The starting design is an antibody Fv directed at an HTH domain-containing protein from Halobacteria. Every structure and binding outcome described here comes from computation, not experiment.

Target: MPRERNEESGKYTERYPPDTFVTALEELSGAATTQEVADEVGCAYRTAFAKLSELEDAGEITSRTVGNAYLWHPVSAE

Starting design: VH: QVQLVQSGAEVAKPGTSVKLSCKASGYNFTHYSYQWVKQRPGQGLEWIGTITIENGDTGYAQKFQGKATLTADKSSKTVYMHLSSLASEDSAVYYCARQHSPVATGFDYWGQGTSVTVSS VL: DIVMTQSHLSMSTSLGDPVSITCKASQDIDDYLAWYQQKPGQSPRRLIYSASDRQIGVPDRFTGSGAGTDFTFTISSVQAEDLAVYYCQQVYSLPYTFGGGTKLEIK

Predicted starting complex, target first:
Amino acid sequence: MPRERNEESGKYTERYPPDTFVTALEELSGAATTQEVADEVGCAYRTAFAKLSELEDAGEITSRTVGNAYLWHPVSAE
Amino acid sequence: QVQLVQSGAEVAKPGTSVKLSCKASGYNFTHYSYQWVKQRPGQGLEWIGTITIENGDTGYAQKFQGKATLTADKSSKTVYMHLSSLASEDSAVYYCARQHSPVATGFDYWGQGTSVTVSS
Amino acid sequence: DIVMTQSHLSMSTSLGDPVSITCKASQDIDDYLAWYQQKPGQSPRRLIYSASDRQIGVPDRFTGSGAGTDFTFTISSVQAEDLAVYYCQQVYSLPYTFGGGTKLEIK
Repeated sequence: MPRERNEESGKYTERYPPDTFVTALEELSGAATTQEVADEVGCAYRTAFAKLSELEDAGEITSRTVGNAYLWHPVSAE
Repeated sequence: QVQLVQSGAEVAKPGTSVKLSCKASGYNFTHYSYQWVKQRPGQGLEWIGTITIENGDTGYAQKFQGKATLTADKSSKTVYMHLSSLASEDSAVYYCARQHSPVATGFDYWGQGTSVTVSS
Repeated sequence: DIVMTQSHLSMSTSLGDPVSITCKASQDIDDYLAWYQQKPGQSPRRLIYSASDRQIGVPDRFTGSGAGTDFTFTISSVQAEDLAVYYCQQVYSLPYTFGGGTKLEIK
């Protein structure tokens, strides 16, 4: 289940462990939009985008533009 | 690997100009805006301006309007800052940095800085 | 322009102690705040974004909190390598502005 957001403070609950976003992609069958990842983790869209971008910069995932959205997936796909 | 590599140190006379460069590699250049930041010796960080690569839009702090001009070359993945009418107060280290264009989260990667010395 | 104020130019602490650095915005910036560490002779490094999100690779002793106008950056147990200048920055609206910086020193 997605974690509850605290919209009143402008922040989401708790620090995210390092594997949180990789695990979310695995739970979503290895590919997902930023919004789908945000919903799975229970975080703000801006947080999901930043964390996924950090993973892409580290070479752990990659993305493609599909319509108006980024689709994120592991780099192991050829 | 994400890299921002800045041009080498500059020594310039008052009243002249310099053009600094910042070359990006290891990621999609066009997905970011590029920021320039000034730091005088022993002083804090001072934001100069931004350039968004996708559309070429720029924005400047009021103090730097007319002083700094930002441009970019998509083919070489390089951003430039032109500083005009150099004076002693322009002596500083200048950093380039990136921010993701779709969301504002701050500057996640910074160049190594370029020292500019304006000597009379 | 949004003014970012770090009220302390320097703070002294002992190794292993907690320390908190504050930053106040002149208007509501929601959580559009980043914290940077700058060690002598180095470029700034982003540690915290969106007020409380830690960048991957940043040790968990570094935390950020706050929203609106009042923000706090905390090191739960100061280590020798944490001696640096710390800057807050708003990215809510142009021009993006930095706080004046807070230098962390060992007493």

Binder residues are marked HC (heavy chain) or LC (light chain), unmarked residues belong to the target, and numbering is sequential along each chain.

The Fv sits along the target helix running from Tyr45 to Asp57. In CDR-H3, HC His100, Pro102 and Val103 gather around Phe49, while HC Arg98 forms a salt bridge with Asp57. LC Asp31, Tyr32 and Ser50 surround Arg46, and LC Tyr49 lies against Ala50 and hydrogen-bonds to Glu54. Off the helix, HC His31 reaches Tyr70 on a strand. This design is the first parent sequence, the best so far against which substitutions are judged.

## Design 1

What does HC Ala104Leu + LC Tyr49His do?

Result: Predicted affinity decreases. In the parent sequence, the HC Ala104 backbone hydrogen-bonds to Arg46 and LC Tyr49 meets Ala50 and Glu54. The variant cannot be placed reliably, so its contacts offer no explanation.

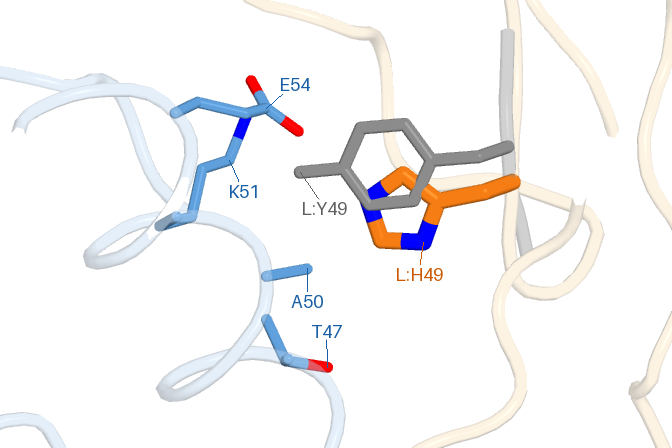
LC Tyr49His near Ala50 and Glu54, with the old side chain gray, the new one orange and target residues blue. In every panel, a dashed line is a polar contact in that particular model; the discussion ignores those that don't recur across predictions.

## Design 2

How does LC Tyr49Asn + LC Arg54Asn fare?

Result: The pair is computed to be strongly unfavorable. It removes a positive charge near Arg15, but also the aromatic ring over Ala50. Losing the ring may be costly, though the pose is too uncertain to tell.

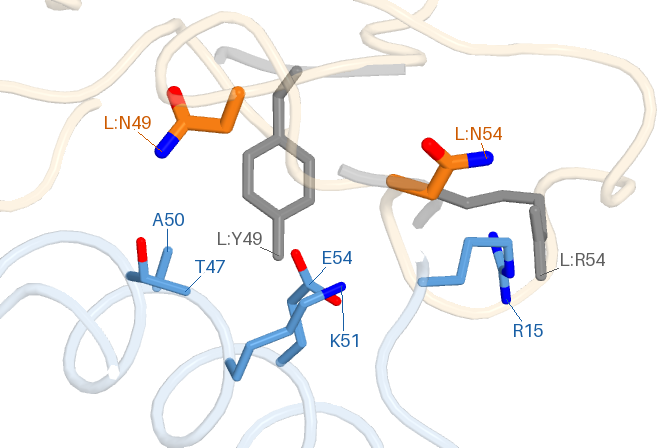
LC Tyr49Asn + LC Arg54Asn with Arg15, Ala50, Lys51 and Glu54.

## Design 3

What follows from HC Ala104Asp + LC Gln55Arg?

Result: Predicted affinity is about the same, and the parent sequence stays. The pose shifts, yet HC Asp104 keeps the backbone hydrogen bond to Arg46, and LC Arg55 only grazes Glu54, as the glutamine does. Neither new charge finds a salt bridge.

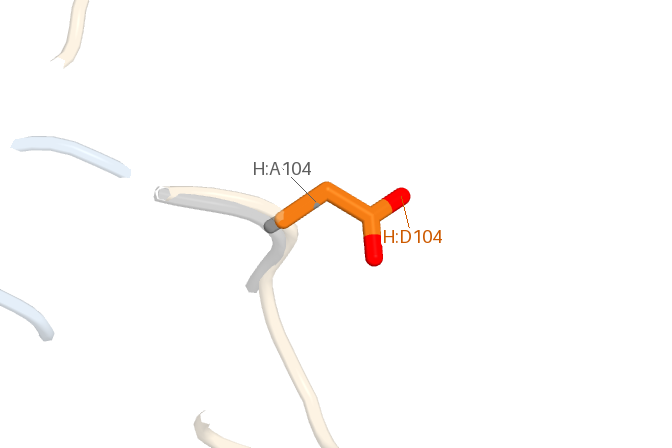
HC Ala104Asp, with the old binder laid onto the new pose and no target residue close enough to draw.

## Design 4

Does LC Ser52Trp + LC Asp53Asn change the prediction?

Result: The score hardly moves, so neither substitution is kept. LC Trp52 adds packing against Tyr12, and LC Tyr49 settles against Glu54, but LC Asn53 loses the aspartate's hydrogen bond to Thr47. The gains and the loss may cancel.

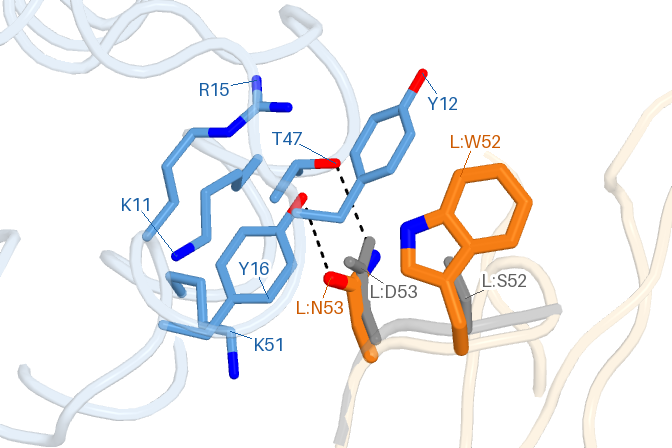
LC Ser52Trp + LC Asp53Asn with Tyr12, Tyr16, Thr47 and Lys51.

## Design 5

What happens with HC Val103Trp + LC Tyr32Asp?

Result: This design is far inferior by the score. HC Val103 nestles among Tyr45, Arg46 and Phe49 in the parent sequence, and LC Tyr32 rests against Arg46. Crowding by tryptophan and loss of the tyrosine ring are both plausible causes, but no dependable pose emerges.

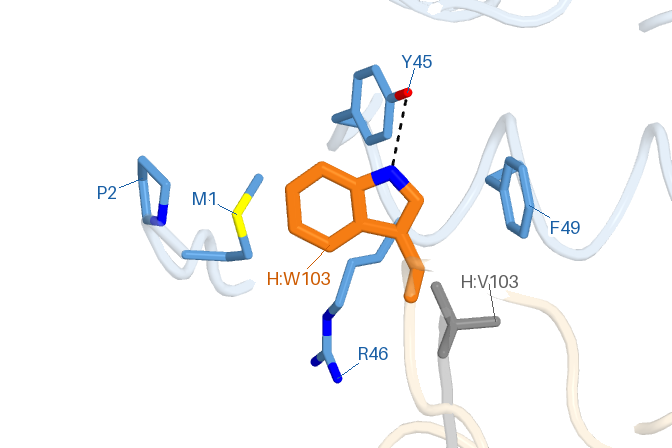
HC Val103Trp beside Tyr45, Arg46 and Phe49.

## Design 6

What is the effect of LC Asp53Gln + LC Arg54Val?

Result: Predicted affinity increases, and this becomes the parent sequence. The longer LC Gln53 gives up the hydrogen bond to Thr47, but bonds to the backbone of Glu14 and Tyr16 while lying against Thr47 and Lys51. LC Val54 keeps the backbone bond to Lys51 without placing a positive charge beside Arg15. Bridging the target's N-terminal loop and helix probably helps, as may the charge removal.

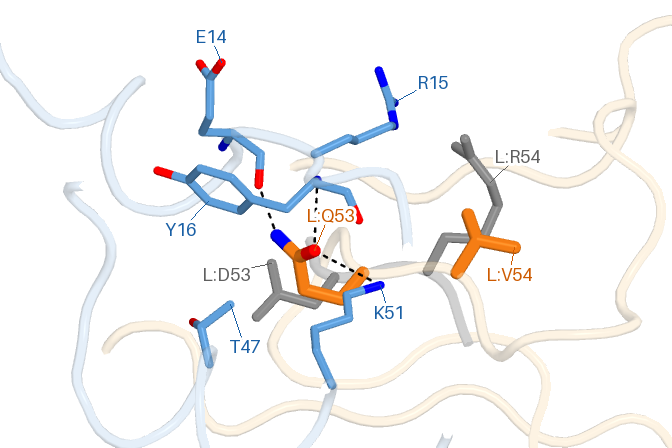
LC Asp53Gln + LC Arg54Val among Glu14, Arg15, Tyr16, Thr47 and Lys51.

## Design 7

Where does HC His31Arg + HC Pro102Arg lead?

Result: The pair is predicted to boost binding and is carried forward. HC Arg31, in CDR-H1, retains the contacts with Tyr70 and adds a salt bridge to Glu56 and a hydrogen bond to Ser63. HC Arg102 still lies against Phe49 and Tyr70, and also bonds to Tyr45 and the Asn68 backbone. Arginine seems suited here because its long stem can cover aromatic rings while its tip reaches polar partners.

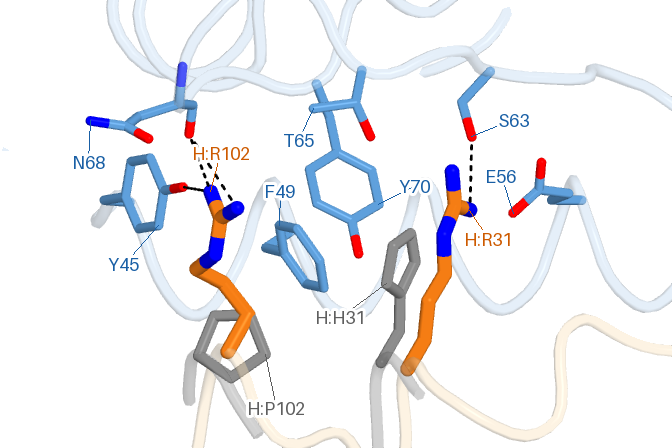
HC His31Arg + HC Pro102Arg with Tyr45, Phe49, Glu56, Ser63, Asn68 and Tyr70.

## Design 8

How does LC Asp30Glu + LC Tyr49His compare?

Result: Predicted affinity decreases sharply. LC His49 still touches Ala50 but loses the tyrosine's packing and hydrogen bonds with Lys51 and Glu54. The salt bridge from LC Asp31 to Arg3 also goes. LC position 30 has no lasting contact before or after, so the shorter histidine is the likelier cause.

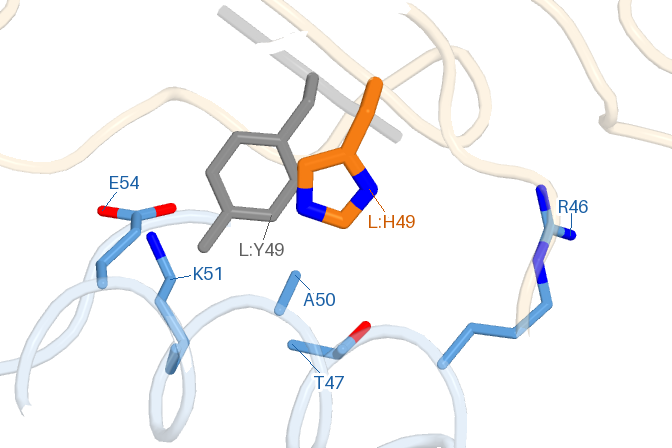
LC Tyr49His beside Ala50, Lys51 and Glu54.

## Design 9

What comes of HC Thr105Ile + LC Ala51Val + LC Gln55Ala?

Result: The combination is computed to be favorable and becomes the parent sequence. HC Ile105 fits against Ala50, which threonine only brushes, and LC Val51 newly reaches Tyr12. LC Ala55 remains marginal, but framework LC Arg46 gains a salt bridge to Glu54, and LC Ser52 bonds to the Glu14 backbone. Added nonpolar packing plausibly helps outweigh the lost bond between HC Arg102 and Tyr45, though no substitution can be credited alone.

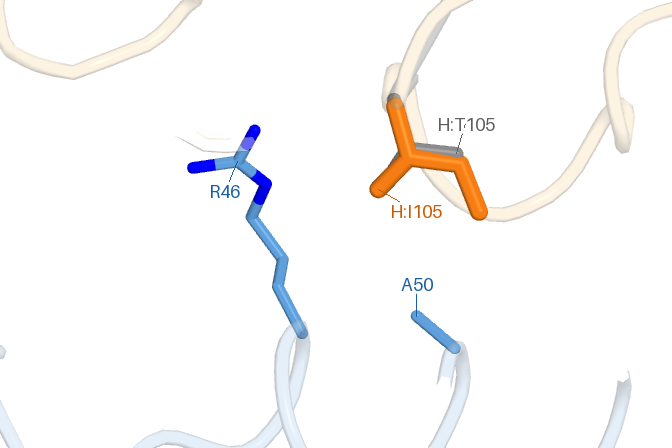
HC Thr105Ile next to Arg46 and Ala50.

## Design 10

What does HC Tyr32Thr + HC Tyr109His + LC Ile56Gly do?

Result: These substitutions are predicted to diminish binding greatly. Both tyrosines only skim Asp57, whereas LC Ile56 lies against Pro18 and Glu54. Glycine keeps the backbone bond to Glu54 but loses that packing, which may explain much of the drop. HC Arg102 also comes off Phe49.

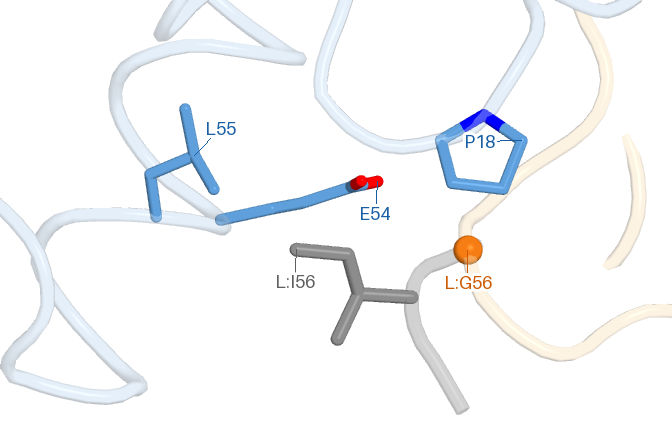
LC Ile56Gly with Pro18, Glu54 and Leu55.

## Design 11

How does the target respond to LC Tyr32Asp + LC Ser50Glu?

Result: The pair is computed to be highly unfavorable. Both acids form salt bridges with Arg46, so direct contacts explain the outcome poorly. However, the tyrosine's packing against Arg46 disappears, as do the bonds from LC Ser50 and Ser52 to Arg3 and from LC Asp30 to Tyr12. Crowding acids beside LC Asp31 may also carry a cost.

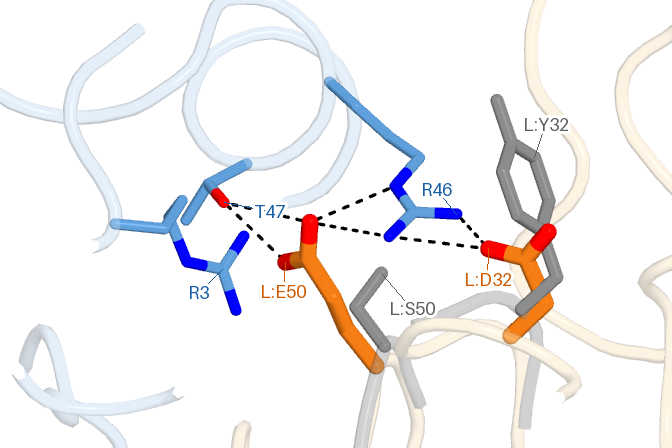
LC Tyr32Asp + LC Ser50Glu with Arg3, Arg46 and Thr47.

## Design 12

How does HC His100Glu + LC Ser52Thr score?

Result: It is inferior to the parent sequence by the score. HC Glu100 keeps Phe49 and bonds to Ser53 but abandons Tyr70, and HC Arg31 loses its bonds to Ser63 and Tyr70. LC Thr52 gains contact with Tyr12 while dropping the bond to Arg3. The weakened network around Tyr70 is a likely contributor.

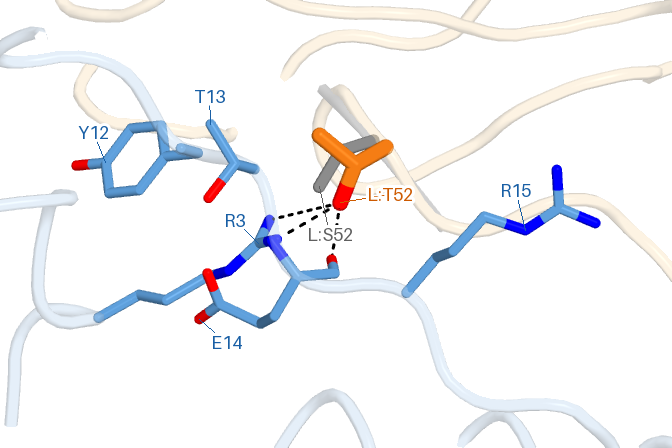
LC Ser52Thr with Arg3, Tyr12, Thr13 and Glu14.

## Design 13

What follows from HC Arg31Trp + HC Ala104Met?

Result: Predicted affinity decreases. HC Trp31 still lies against Tyr70 but lacks arginine's salt bridge to Glu56 and hydrogen bonds to Ser63 and Tyr70. HC Met104 simply preserves the backbone bond to Arg46. Packing alone appears insufficient at HC position 31.

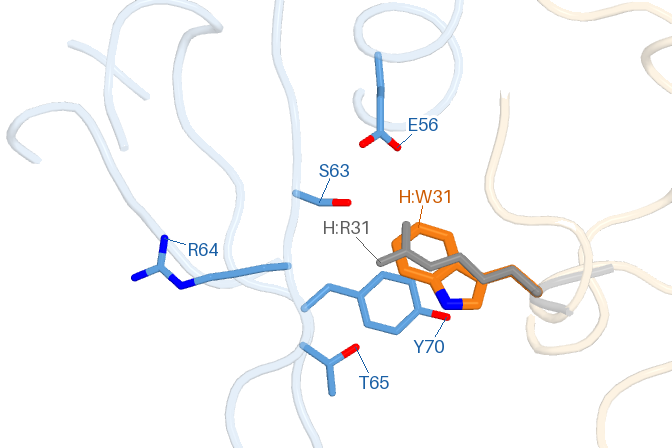
HC Arg31Trp near Glu56, Ser63 and Tyr70.

## Design 14

What happens with LC Tyr49Arg + LC Ser52Lys?

Result: The design is predicted to diminish binding severely, and the pose moves. LC Arg49 touches Ala50 and bonds to the Thr47 backbone but leaves Lys51 and Glu54. LC Lys52 rests against Tyr12 and Glu14 without serine's hydrogen bonds to Arg3 and the Glu14 backbone. Long, positive side chains may be awkward so close to the target's own arginines and lysine.

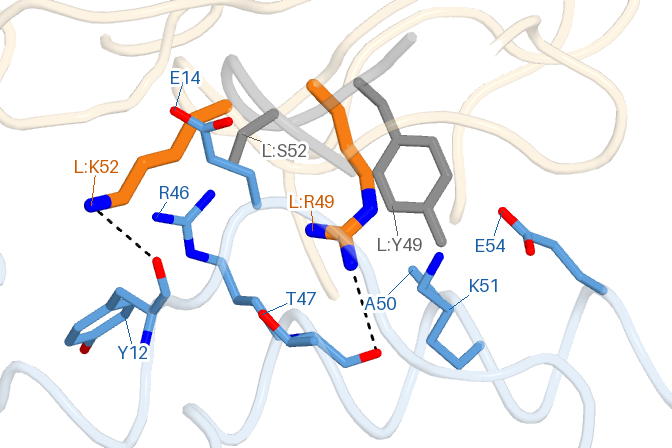
LC Tyr49Arg + LC Ser52Lys with Tyr12, Glu14, Thr47, Ala50, Lys51 and Glu54.

## Design 15

What is the effect of HC Arg98Tyr + HC Asp108His + HC Tyr109Asn?

Result: The set is computed to be unfavorable. HC Tyr98 and His108 both hydrogen-bond to Asp57, the nearby negative charge of HC Asp108 is gone, and HC Asn109 makes no stable contact. These new bonds apparently do not repay the loss of the HC Arg98 salt bridge and of HC Val2 packing against Asp57.

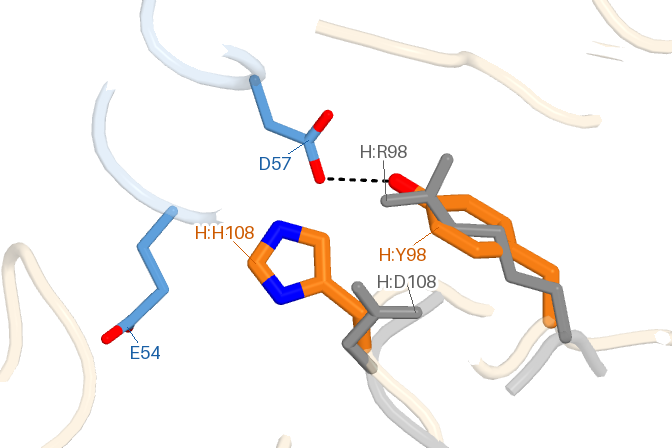
HC Arg98Tyr + HC Asp108His with Glu54 and Asp57.

## Design 16

Where does HC Arg102Trp + LC Gln53Asp + LC Val54Arg lead?

Result: Predicted affinity decreases steeply. HC Trp102 spreads across Tyr45, Phe49, Asn68, Ala69 and Tyr70, and LC Arg54 finds a salt bridge with Glu14. But LC Asp53 loses the backbone bonds to Glu14 and Tyr16, and LC Tyr49 lets go of Glu54. The light-chain changes undo design 6 and may be responsible, leaving the tryptophan's own effect unresolved.

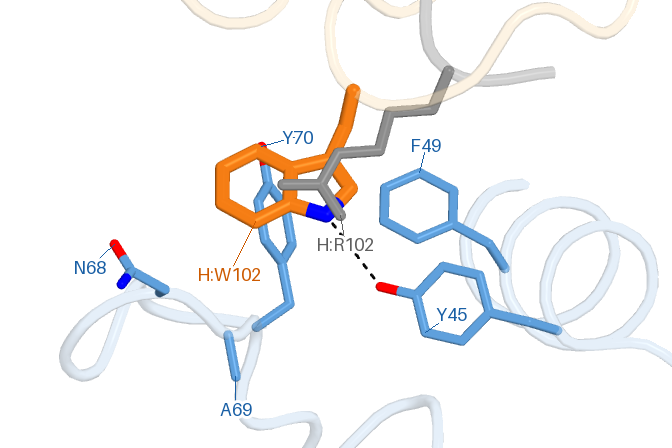
HC Arg102Trp among Tyr45, Phe49, Asn68, Ala69 and Tyr70.

## Design 17

How does LC Tyr32Arg + LC Ser50His fare?

Result: By the score, this design is inferior. Both new residues touch Arg46, but LC Arg32 brings a like charge, and LC His50 loses serine's hydrogen bonds to Arg46 and Arg3. HC Ala104 also loses its bond to Arg46, and LC Asp31 its salt bridge to Arg3. Repulsion and extra bulk probably disturb this pocket.

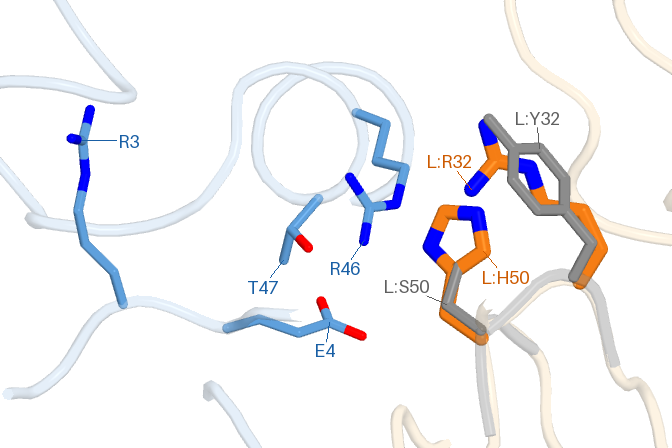
LC Tyr32Arg + LC Ser50His with Arg3, Arg46 and Thr47.

## What the target wants

Design 9 is the best overall, far superior to the start by the score and with a confidently modelled interface. It carries HC His31Arg + HC Pro102Arg + HC Thr105Ile + LC Ala51Val + LC Asp53Gln + LC Arg54Val + LC Gln55Ala.

Final design: VH: QVQLVQSGAEVAKPGTSVKLSCKASGYNFTRYSYQWVKQRPGQGLEWIGTITIENGDTGYAQKFQGKATLTADKSSKTVYMHLSSLASEDSAVYYCARQHSRVAIGFDYWGQGTSVTVSS VL: DIVMTQSHLSMSTSLGDPVSITCKASQDIDDYLAWYQQKPGQSPRRLIYSVSQVAIGVPDRFTGSGAGTDFTFTISSVQAEDLAVYYCQQVYSLPYTFGGGTKLEIK

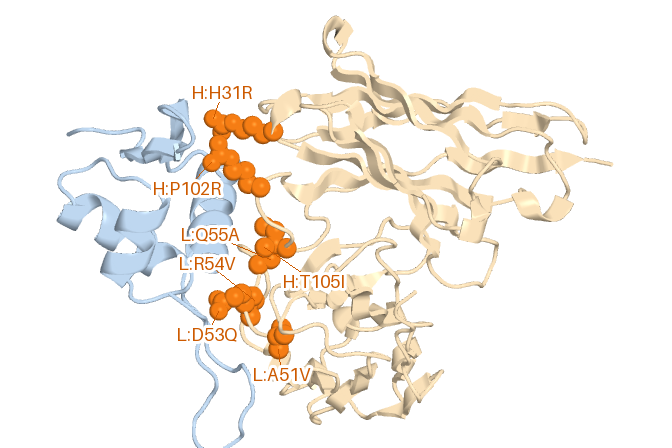
The final complex, with the target pale blue, the binder pale orange and side chains that differ from the start as orange spheres.

The predictions favor a binder that covers the helix and grips the strand and N-terminal loop flanking it. Along the helix, they favor LC Tyr49 across Ala50, Lys51 and Glu54, nonpolar HC Ile105 and LC Ile56 beside it, and LC Asp31, Tyr32 and Ser50 around Arg46. Acidic Glu56 and Asp57 suit arginines at HC positions 31 and 98, while HC His100 and Arg102 cover Phe49 and Tyr70. The loop suits hydrogen-bonding LC Ser52 and Gln53, with valines at LC positions 51 and 54.

Since substitutions always come in groups, these preferences are inferences. The predictions argue against replacing LC Tyr49 or Tyr32, stripping the LC Ile56 side chain, crowding Arg46 with extra charge or bulk, and trading the arginine salt bridges at Glu56 and Asp57 for neutral contacts.